# Editing a nanobody against a DUF1844 protein

The target was a DUF1844 domain-containing protein from Candidatus Bathyarchaeota archaeon.

Target sequence: MSDPSGQPVELLQLDIEEILQFFISVTSTKSVLYLGANLTADQEPNKDLEKARISIDTTRMLVETLKPLISKEEAKQLNEVVSNLQLAYVKEAD

Starting nanobody, numbered sequentially along its chain: EVQLVESGGGLVQAGGSLRLSCAASGFFLVVNNNYWYRQAPGKEREWVAAIYLFGRTDYADSVKGRFTISRDNSKNTVYLQMNSLKPEDTAVYYCNVAPGPPTRFGYSYWGQGTQVTVSS

Predicted structure:
């Protein structure tokens, strides 16, 4: 198998499970950034609680859609990620 | 801050073992693909191992059967267990995180690297 990160594919070439995985990665990462994290130490946070809520809710819906296609253990792990994002949102919204 | 920190490198005799760690802060490894790469002096960086969002793993042919990638989600840490080490495994090893299947528009984050030296 060749270098998986060195051979990018177009999104339309992916099966739906892979597309869901891709967007779960992206929306969960955006959620963390909108909650006030930054990508580098010298970057200002992009805290935006309204967009954090949108991205967290989107992550949850994507995870719910993916769950029938993955193992119970993987589903539990993704549910824990969503729960942790929701808790972090509540703490930041205080 | 989003950070990836590798550790566990060092000097080891051929035939020996090392376990590398990549601890992440500021985001969740479990919702991303996680990779190990290595770069030997004078060579291009090459892919070593992957663990995907659903826990499937893949390995470069040169390390199959000797290396094992794993993830501990409670510690937000990815590991590379390296057994039966050879001098040609000598390199700086890098942790990399990216979204699911690689696409032209995905992100990619790298750690600082940890040196592995295998003496004969």
């Amino acid at each position: 198998m060749s270098d998986p990160s060195g051979q990018p594919v177009e999104l339309l070439q992916l099966d739906i499970e892979e597309i869901l995985q891709f967007f779960i990665s992206v929306t969960s990462t955006k959620s963390v950034l909108y909650l006030g994290a930054n990508l580098t130490a010298d970057q200002e946070p992009n805290k935006d609680l309204e967009k954090a809520r949108i991205s967290i809710d989107t992550t949850r819906m994507l995870v719910e859609t993916l769950k029938p296609l993955i193992s119970k253990e993987e589903a539990k792990q993704l549910n824990e990620v969503v729960s942790n994002l929701q808790l972090a949102y509540v703490k930041e919204a205080d | 801050e989003v950070q990836l920190v590798e550790s566990g490198g060092g000097l080891v005799q051929a035939g020996g073992s090392l376990r590398l760690s990549c601890a992440a802060s500021g985001f969740f490894l479990v919702v991303n693909n996680n990779y190990w790469y290595r770069q030997a002096p004078g060579k291009e960086r090459e892919w070593v191992a992957a663990i995907y969002l659903f826990g499937r793993t893949d390995y470069a042919d040169s390390v199959k059967g000797r290396f094992t990638i794993s993830r501990d989600n409670s510690k937000n840490t990815v590991y590379l267990q390296m057994n039966s080490l050879k001098p040609e495994d000598t390199a700086v090893y890098y942790c990399n995180v990216a979204p699911g299947p690689p696409t032209r528009f995905g992100y990619s984050y790298w750690g600082q690297g940890t040196q592995v030296t295998v003496s004969s």

All structures and outcomes here came from computational prediction and have not been tested experimentally.

## CDR3 and CDR1 along the target's helices

In the first step, P99L in CDR3 left the binder's predicted affinity about the same. The proline had rested against target F22, whereas the leucine reached target T29, and binder T103 also lost touch with F22. One nonpolar contact apparently substituted for another, and the starting design remained the best design so far.

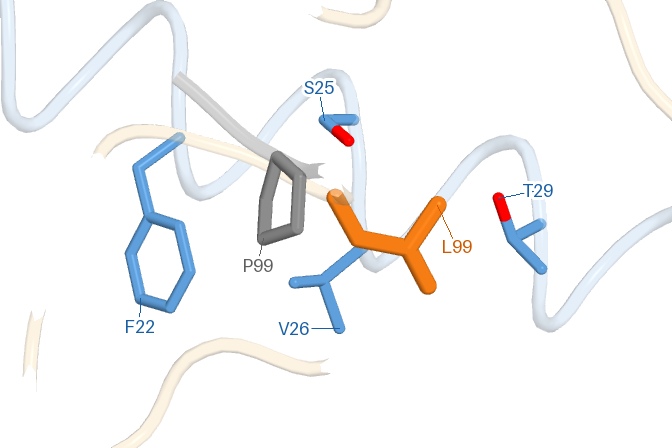
Binder edit P99L near target F22, S25, V26 and T29, with the old side chain gray, the new one orange and target residues blue. Throughout, dashed lines are the polar contacts of just the one model drawn; a bond that most other predictions lack is treated as absent in the text.

After V31Y in CDR1, the binder was predicted to bind far more loosely. The valine had sat against target I24 and V81, with its backbone hydrogen-bonded to target S25. The tyrosine variant could not be placed reliably on the target, perhaps because this spot between helices had no room for a ring. V31 stayed.

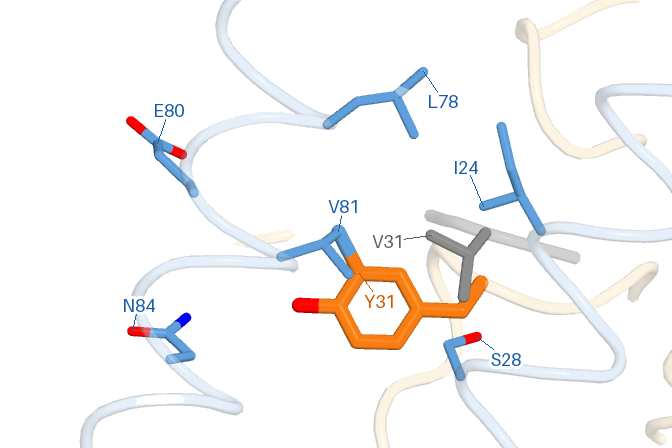
Binder edit V31Y, with target I24, S28, L78, E80, V81 and N84.

Applied together to the best design so far, F28I and P99L were neutral for predicted binding. Binder F28 had lain across target V81, N84 and L85. The isoleucine kept V81 and L85 but exchanged N84 for S28 and V32, while binder L99 again met target T29. Since P99L alone had also been neutral, position 28 seemed not to need an aromatic ring. Neither edit was kept.

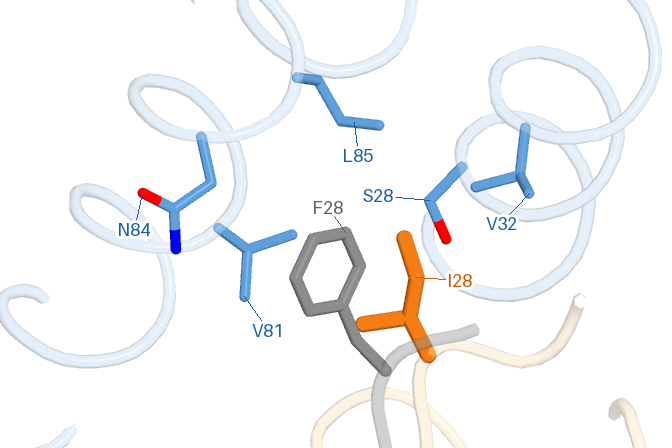
Binder edit F28I, with target S28, V32, V81, N84 and L85.

## Around the target's N-terminal stretch

With T103V in CDR3, the modelled binder held the target about as firmly. The threonine had touched target L11 and F22, and the similarly shaped valine touched L14 and F22. Removing a hydroxyl in these greasy surroundings brought no clear benefit, so T103 remained.

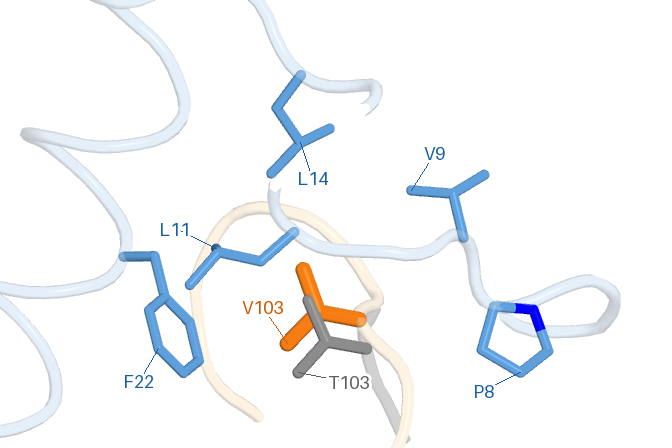
Binder edit T103V, with target P8, V9, L11, L14 and F22.

Within the binder, Y35F made little difference to the expected affinity and was not retained. The tyrosine had leaned on target P4 and S5, while the phenylalanine made no consistent contact. This patch probably contributed little.

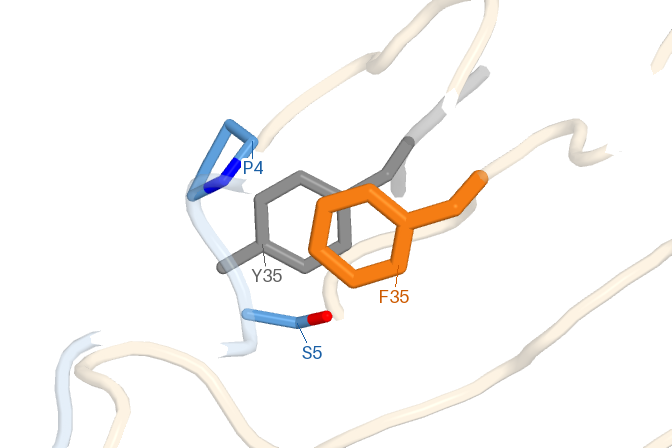
Binder edit Y35F, with target P4 and S5.

After R104K in CDR3, the binder was expected to bind much as before. Lysine preserved the arginine's salt bridge to target E10 but gave up its contact with target P8. Either positive side chain seemed to serve, and the starting design still stood.

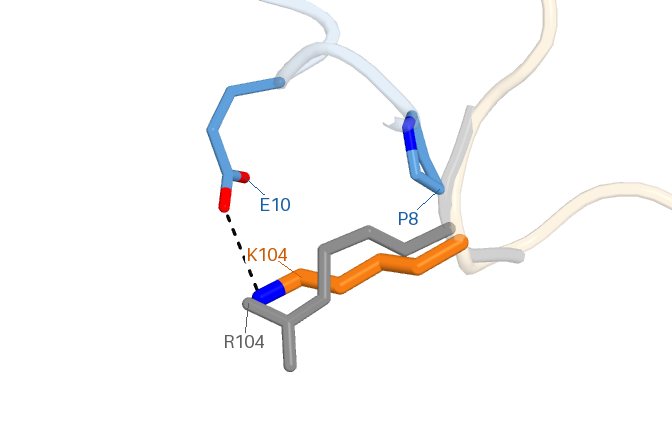
Binder edit R104K, with target P8 and E10.

## CDR3 and its neighbours near target F22

Applied to the best design so far, G100T was predicted to be binding-neutral. The glycine had only grazed target Q21, F22 and S25, whereas the threonine formed a main-chain hydrogen bond with the backbone of F22. There was evidently room for a side chain, but this one was not carried forward.

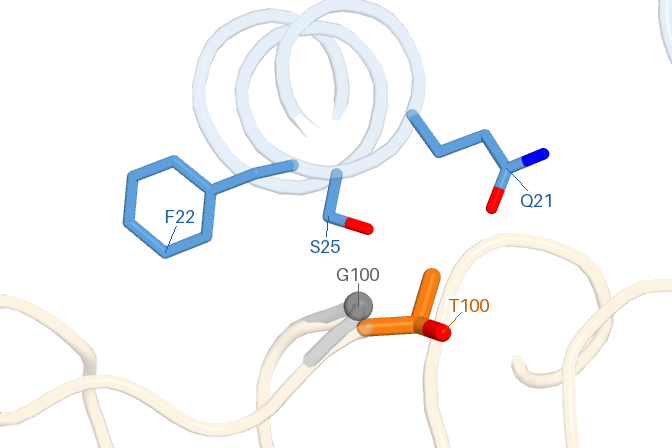
Binder edit G100T, with target Q21, F22 and S25.

With P99D, the binder was predicted to hold the target less firmly, and the edit was dropped. Proline had contacted target F22, but the aspartate variant gave no dependable binding arrangement. Since leucine had been tolerated, putting a charge against a nonpolar surface was a likelier problem than losing proline's rigidity.

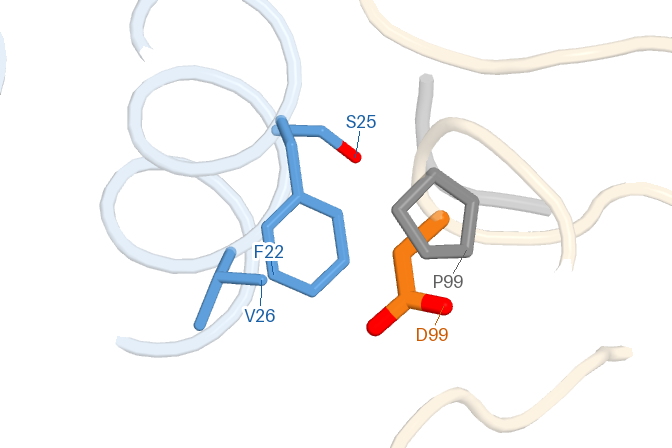
Binder edit P99D, with target F22, S25 and V26.

One position along, G100D increased the binder's predicted affinity and became the best design so far. In place of glycine's glancing contacts, the aspartate made a backbone hydrogen bond to the main chain of target F22. Threonine had done that too without benefit, so the bond alone could not explain the gain.

The CDR1 contacts also changed. Binder F28 left target V81, N84 and L85 for L39, binder F27 picked up target N84, and binder V31 met target S28. This reseating may have helped, although the contacts did not show why aspartate would prompt it.

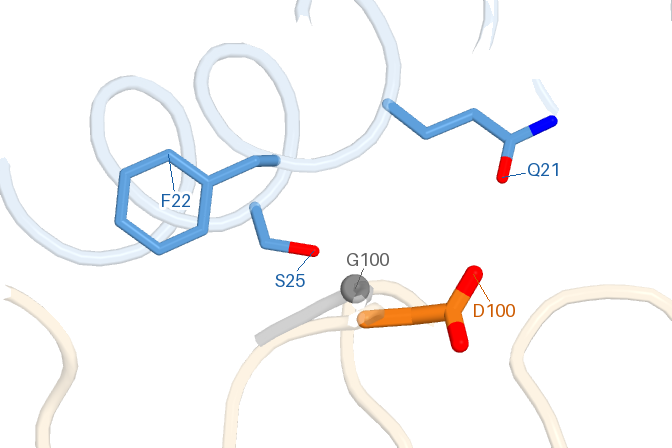
Binder edit G100D, with target Q21, F22 and S25.

After P102R, the binder was predicted to bind more loosely. The arginine retained the proline's backbone hydrogen bond to target V9 and added a salt bridge to target E18. However, the binder shifted on the target, and the CDR1 contact changes that had accompanied G100D were reversed. The salt bridge may have come at the expense of the wider fit, or the loop may have needed proline's stiffness. P102 stayed.

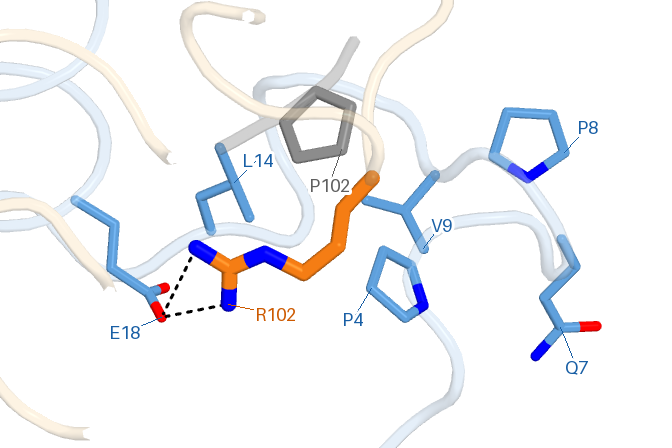
Binder edit P102R, with target P4, Q7, P8, V9, L14 and E18.

Applied together, L53N in CDR2 and T103M in CDR3 strongly disfavored predicted binding. Binder L53 had rested on target Q21 and hydrogen-bonded through its backbone to target Q77, while binder T103 had touched target L11 and F22. No trustworthy complex emerged for the pair, and both were discarded. The more polar asparagine or the longer methionine could have been responsible.

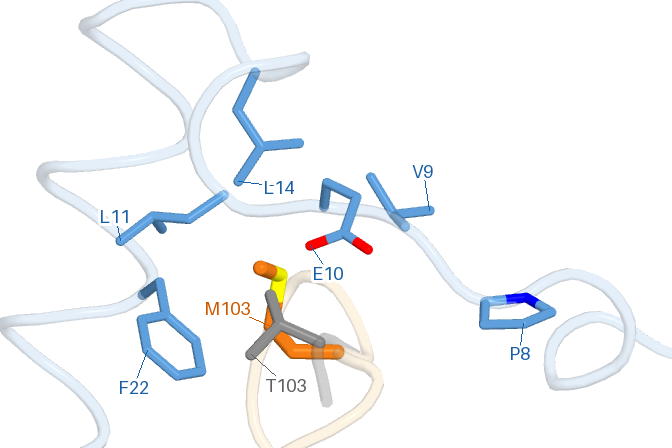
Binder edit T103M, with target P8, V9, E10, L11, L14 and F22.

With P99G and P101K, the binder was expected to hold the target far less firmly. Both prolines had contacted target F22, and binder P101 had also covered target L14 and E18. The variant had no convincing placement, despite the chance of pairing lysine with E18. Replacing both rings plausibly slackened the loop and removed nonpolar surface, though the edits could not be judged separately. Both prolines were retained.

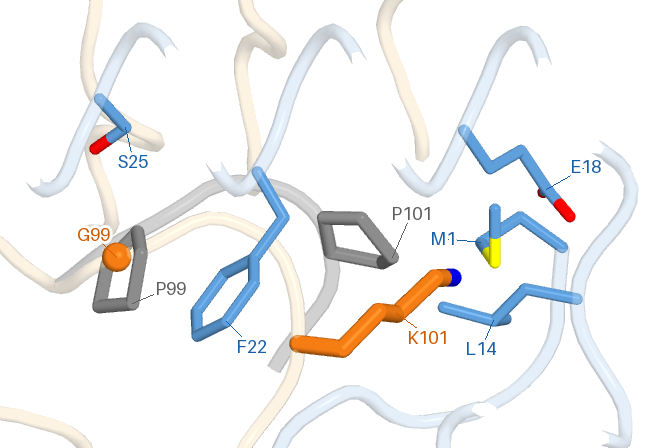
Binder edits P99G and P101K, with target M1, L14, E18, F22 and S25.

## The two flanks, at target L39 and P8

Within the binder's CDR1, G26W raised the predicted affinity. Glycine had scarcely reached target V32, whereas tryptophan lay against both V32 and L39. Binder F28 moved from those residues to target N84, and binder L29 gained target V32 and N84. The broad indole probably suited this hydrophobic patch, which glycine had no side chain to cover. The best design so far now carried G26W and G100D.

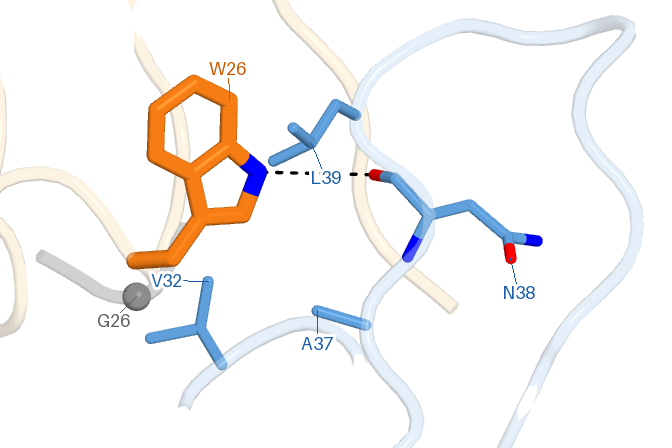
Binder edit G26W, with target V32, A37, N38 and L39.

After P102L and T103R, the binder was expected to bind more loosely, and neither edit was kept. Position 102 exchanged target S5 for F22, while position 103 lost target L11 and F22 and merely brushed P4. Binder D100 also lost its backbone bond to target F22. A long, charged arginine may have been unsuited to the nonpolar site, but losing P102 had already been costly once, so either edit could have disturbed the loop.

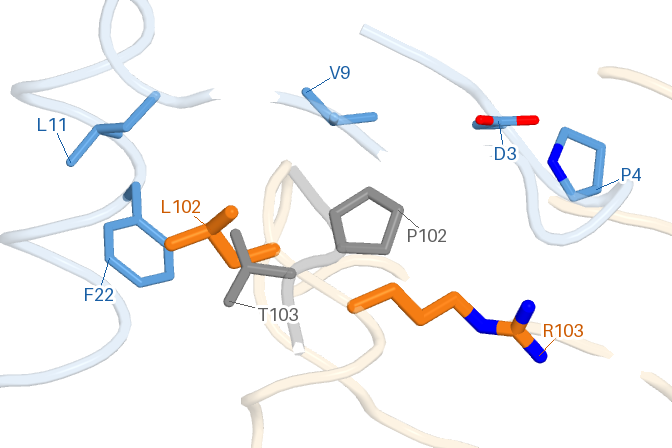
Binder edits P102L and T103R, with target D3, P4, V9, L11 and F22 and the old binder laid onto the new pose.

Applied to the best design so far, F28V and R104S favored binding in the prediction, and both were carried forward. Position 28 moved from target N84 to the hydrophobic V32 and L39, as binder F27 took over N84 and binder W26 let go of L39. At position 104, serine gave up the arginine's salt bridge to target E10, instead hydrogen-bonding backbone to backbone with target P8 and touching V9.

The binder shifted as a whole, and its V30 gained a backbone hydrogen bond to target Q77. Smaller side chains may have let the loops settle more comfortably, but neither edit was tested alone, so the credit belonged to the pair.

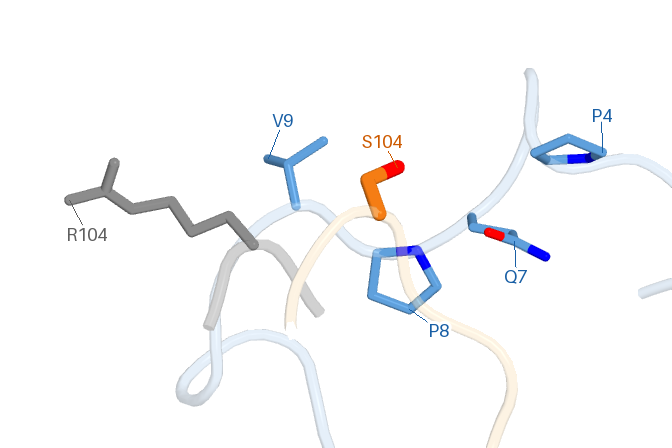
Binder edit R104S, with target P4, Q7, P8 and V9 and the old binder laid onto the new pose.

With F27L and Y107R, the modelled binder held the target far less firmly, and both were dropped. Position 27 simply traded target N84 for V81. Binder Y107 had lain along target S25, V26 and T29, hydrogen-bonding to the S25 backbone and to T29, whereas the arginine found no lasting contact. Binder D100 and S104 also lost backbone bonds, to target S25 and P8 respectively. The missing tyrosine looked the likelier cause, though no variant isolated it.

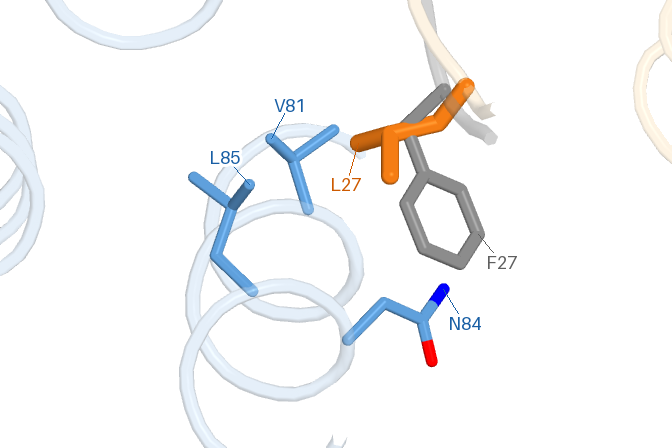
Binder edit F27L, with target V81, N84 and L85.

## The interface as a whole

The best design overall combined G26W, F28V, G100D and R104S. It was predicted to bind far better than the starting nanobody, with a confidently modelled interface.

Final sequence: EVQLVESGGGLVQAGGSLRLSCAASWFVLVVNNNYWYRQAPGKEREWVAAIYLFGRTDYADSVKGRFTISRDNSKNTVYLQMNSLKPEDTAVYYCNVAPDPPTSFGYSYWGQGTQVTVSS

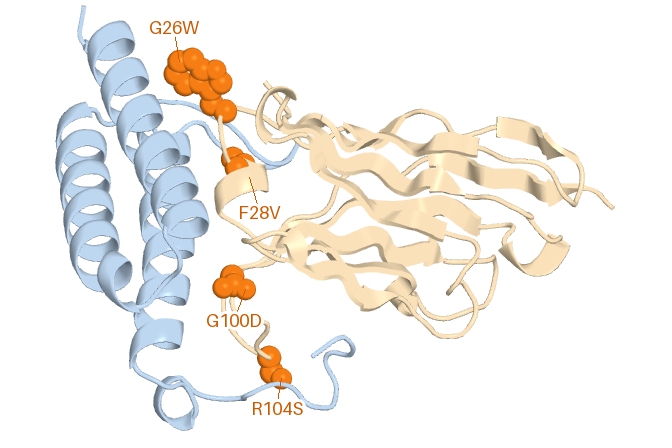
The whole final complex, with the target pale blue, the binder pale orange and the side chains that differ from the start as orange spheres.

The predictions favored a largely nonpolar CDR3 surface around target F22, supported by backbone hydrogen bonds. Binder P99, P101 and F105 touched F22, with F105 also spanning target P8 to L11. Position 99 tolerated leucine and position 103 valine, while position 102 did best as proline. Aspartate was preferred at 100, and binder Y107 supplied both a ring and hydrogen bonding along the target helix from S25 to T29.

In CDR1, the predictions favored tryptophan over glycine at 26 and a compact valine at 31, beside target S28 and V81. Valine at 28, against target V32 and L39, was favored together with serine at 104. In CDR2, binder L53 and F54 met the helix around target Q77.

The predictions argued against a bulky ring at 31, a negative charge at 99 and arginine at 102. Less certainly, because the edits came in pairs, they discouraged long side chains at 103 and the replacement of binder L53, P101 or Y107. Salt bridges were a poor guide here, since predicted binding fell in the design that gained one to target E18 and rose in the design that gave up the one to E10.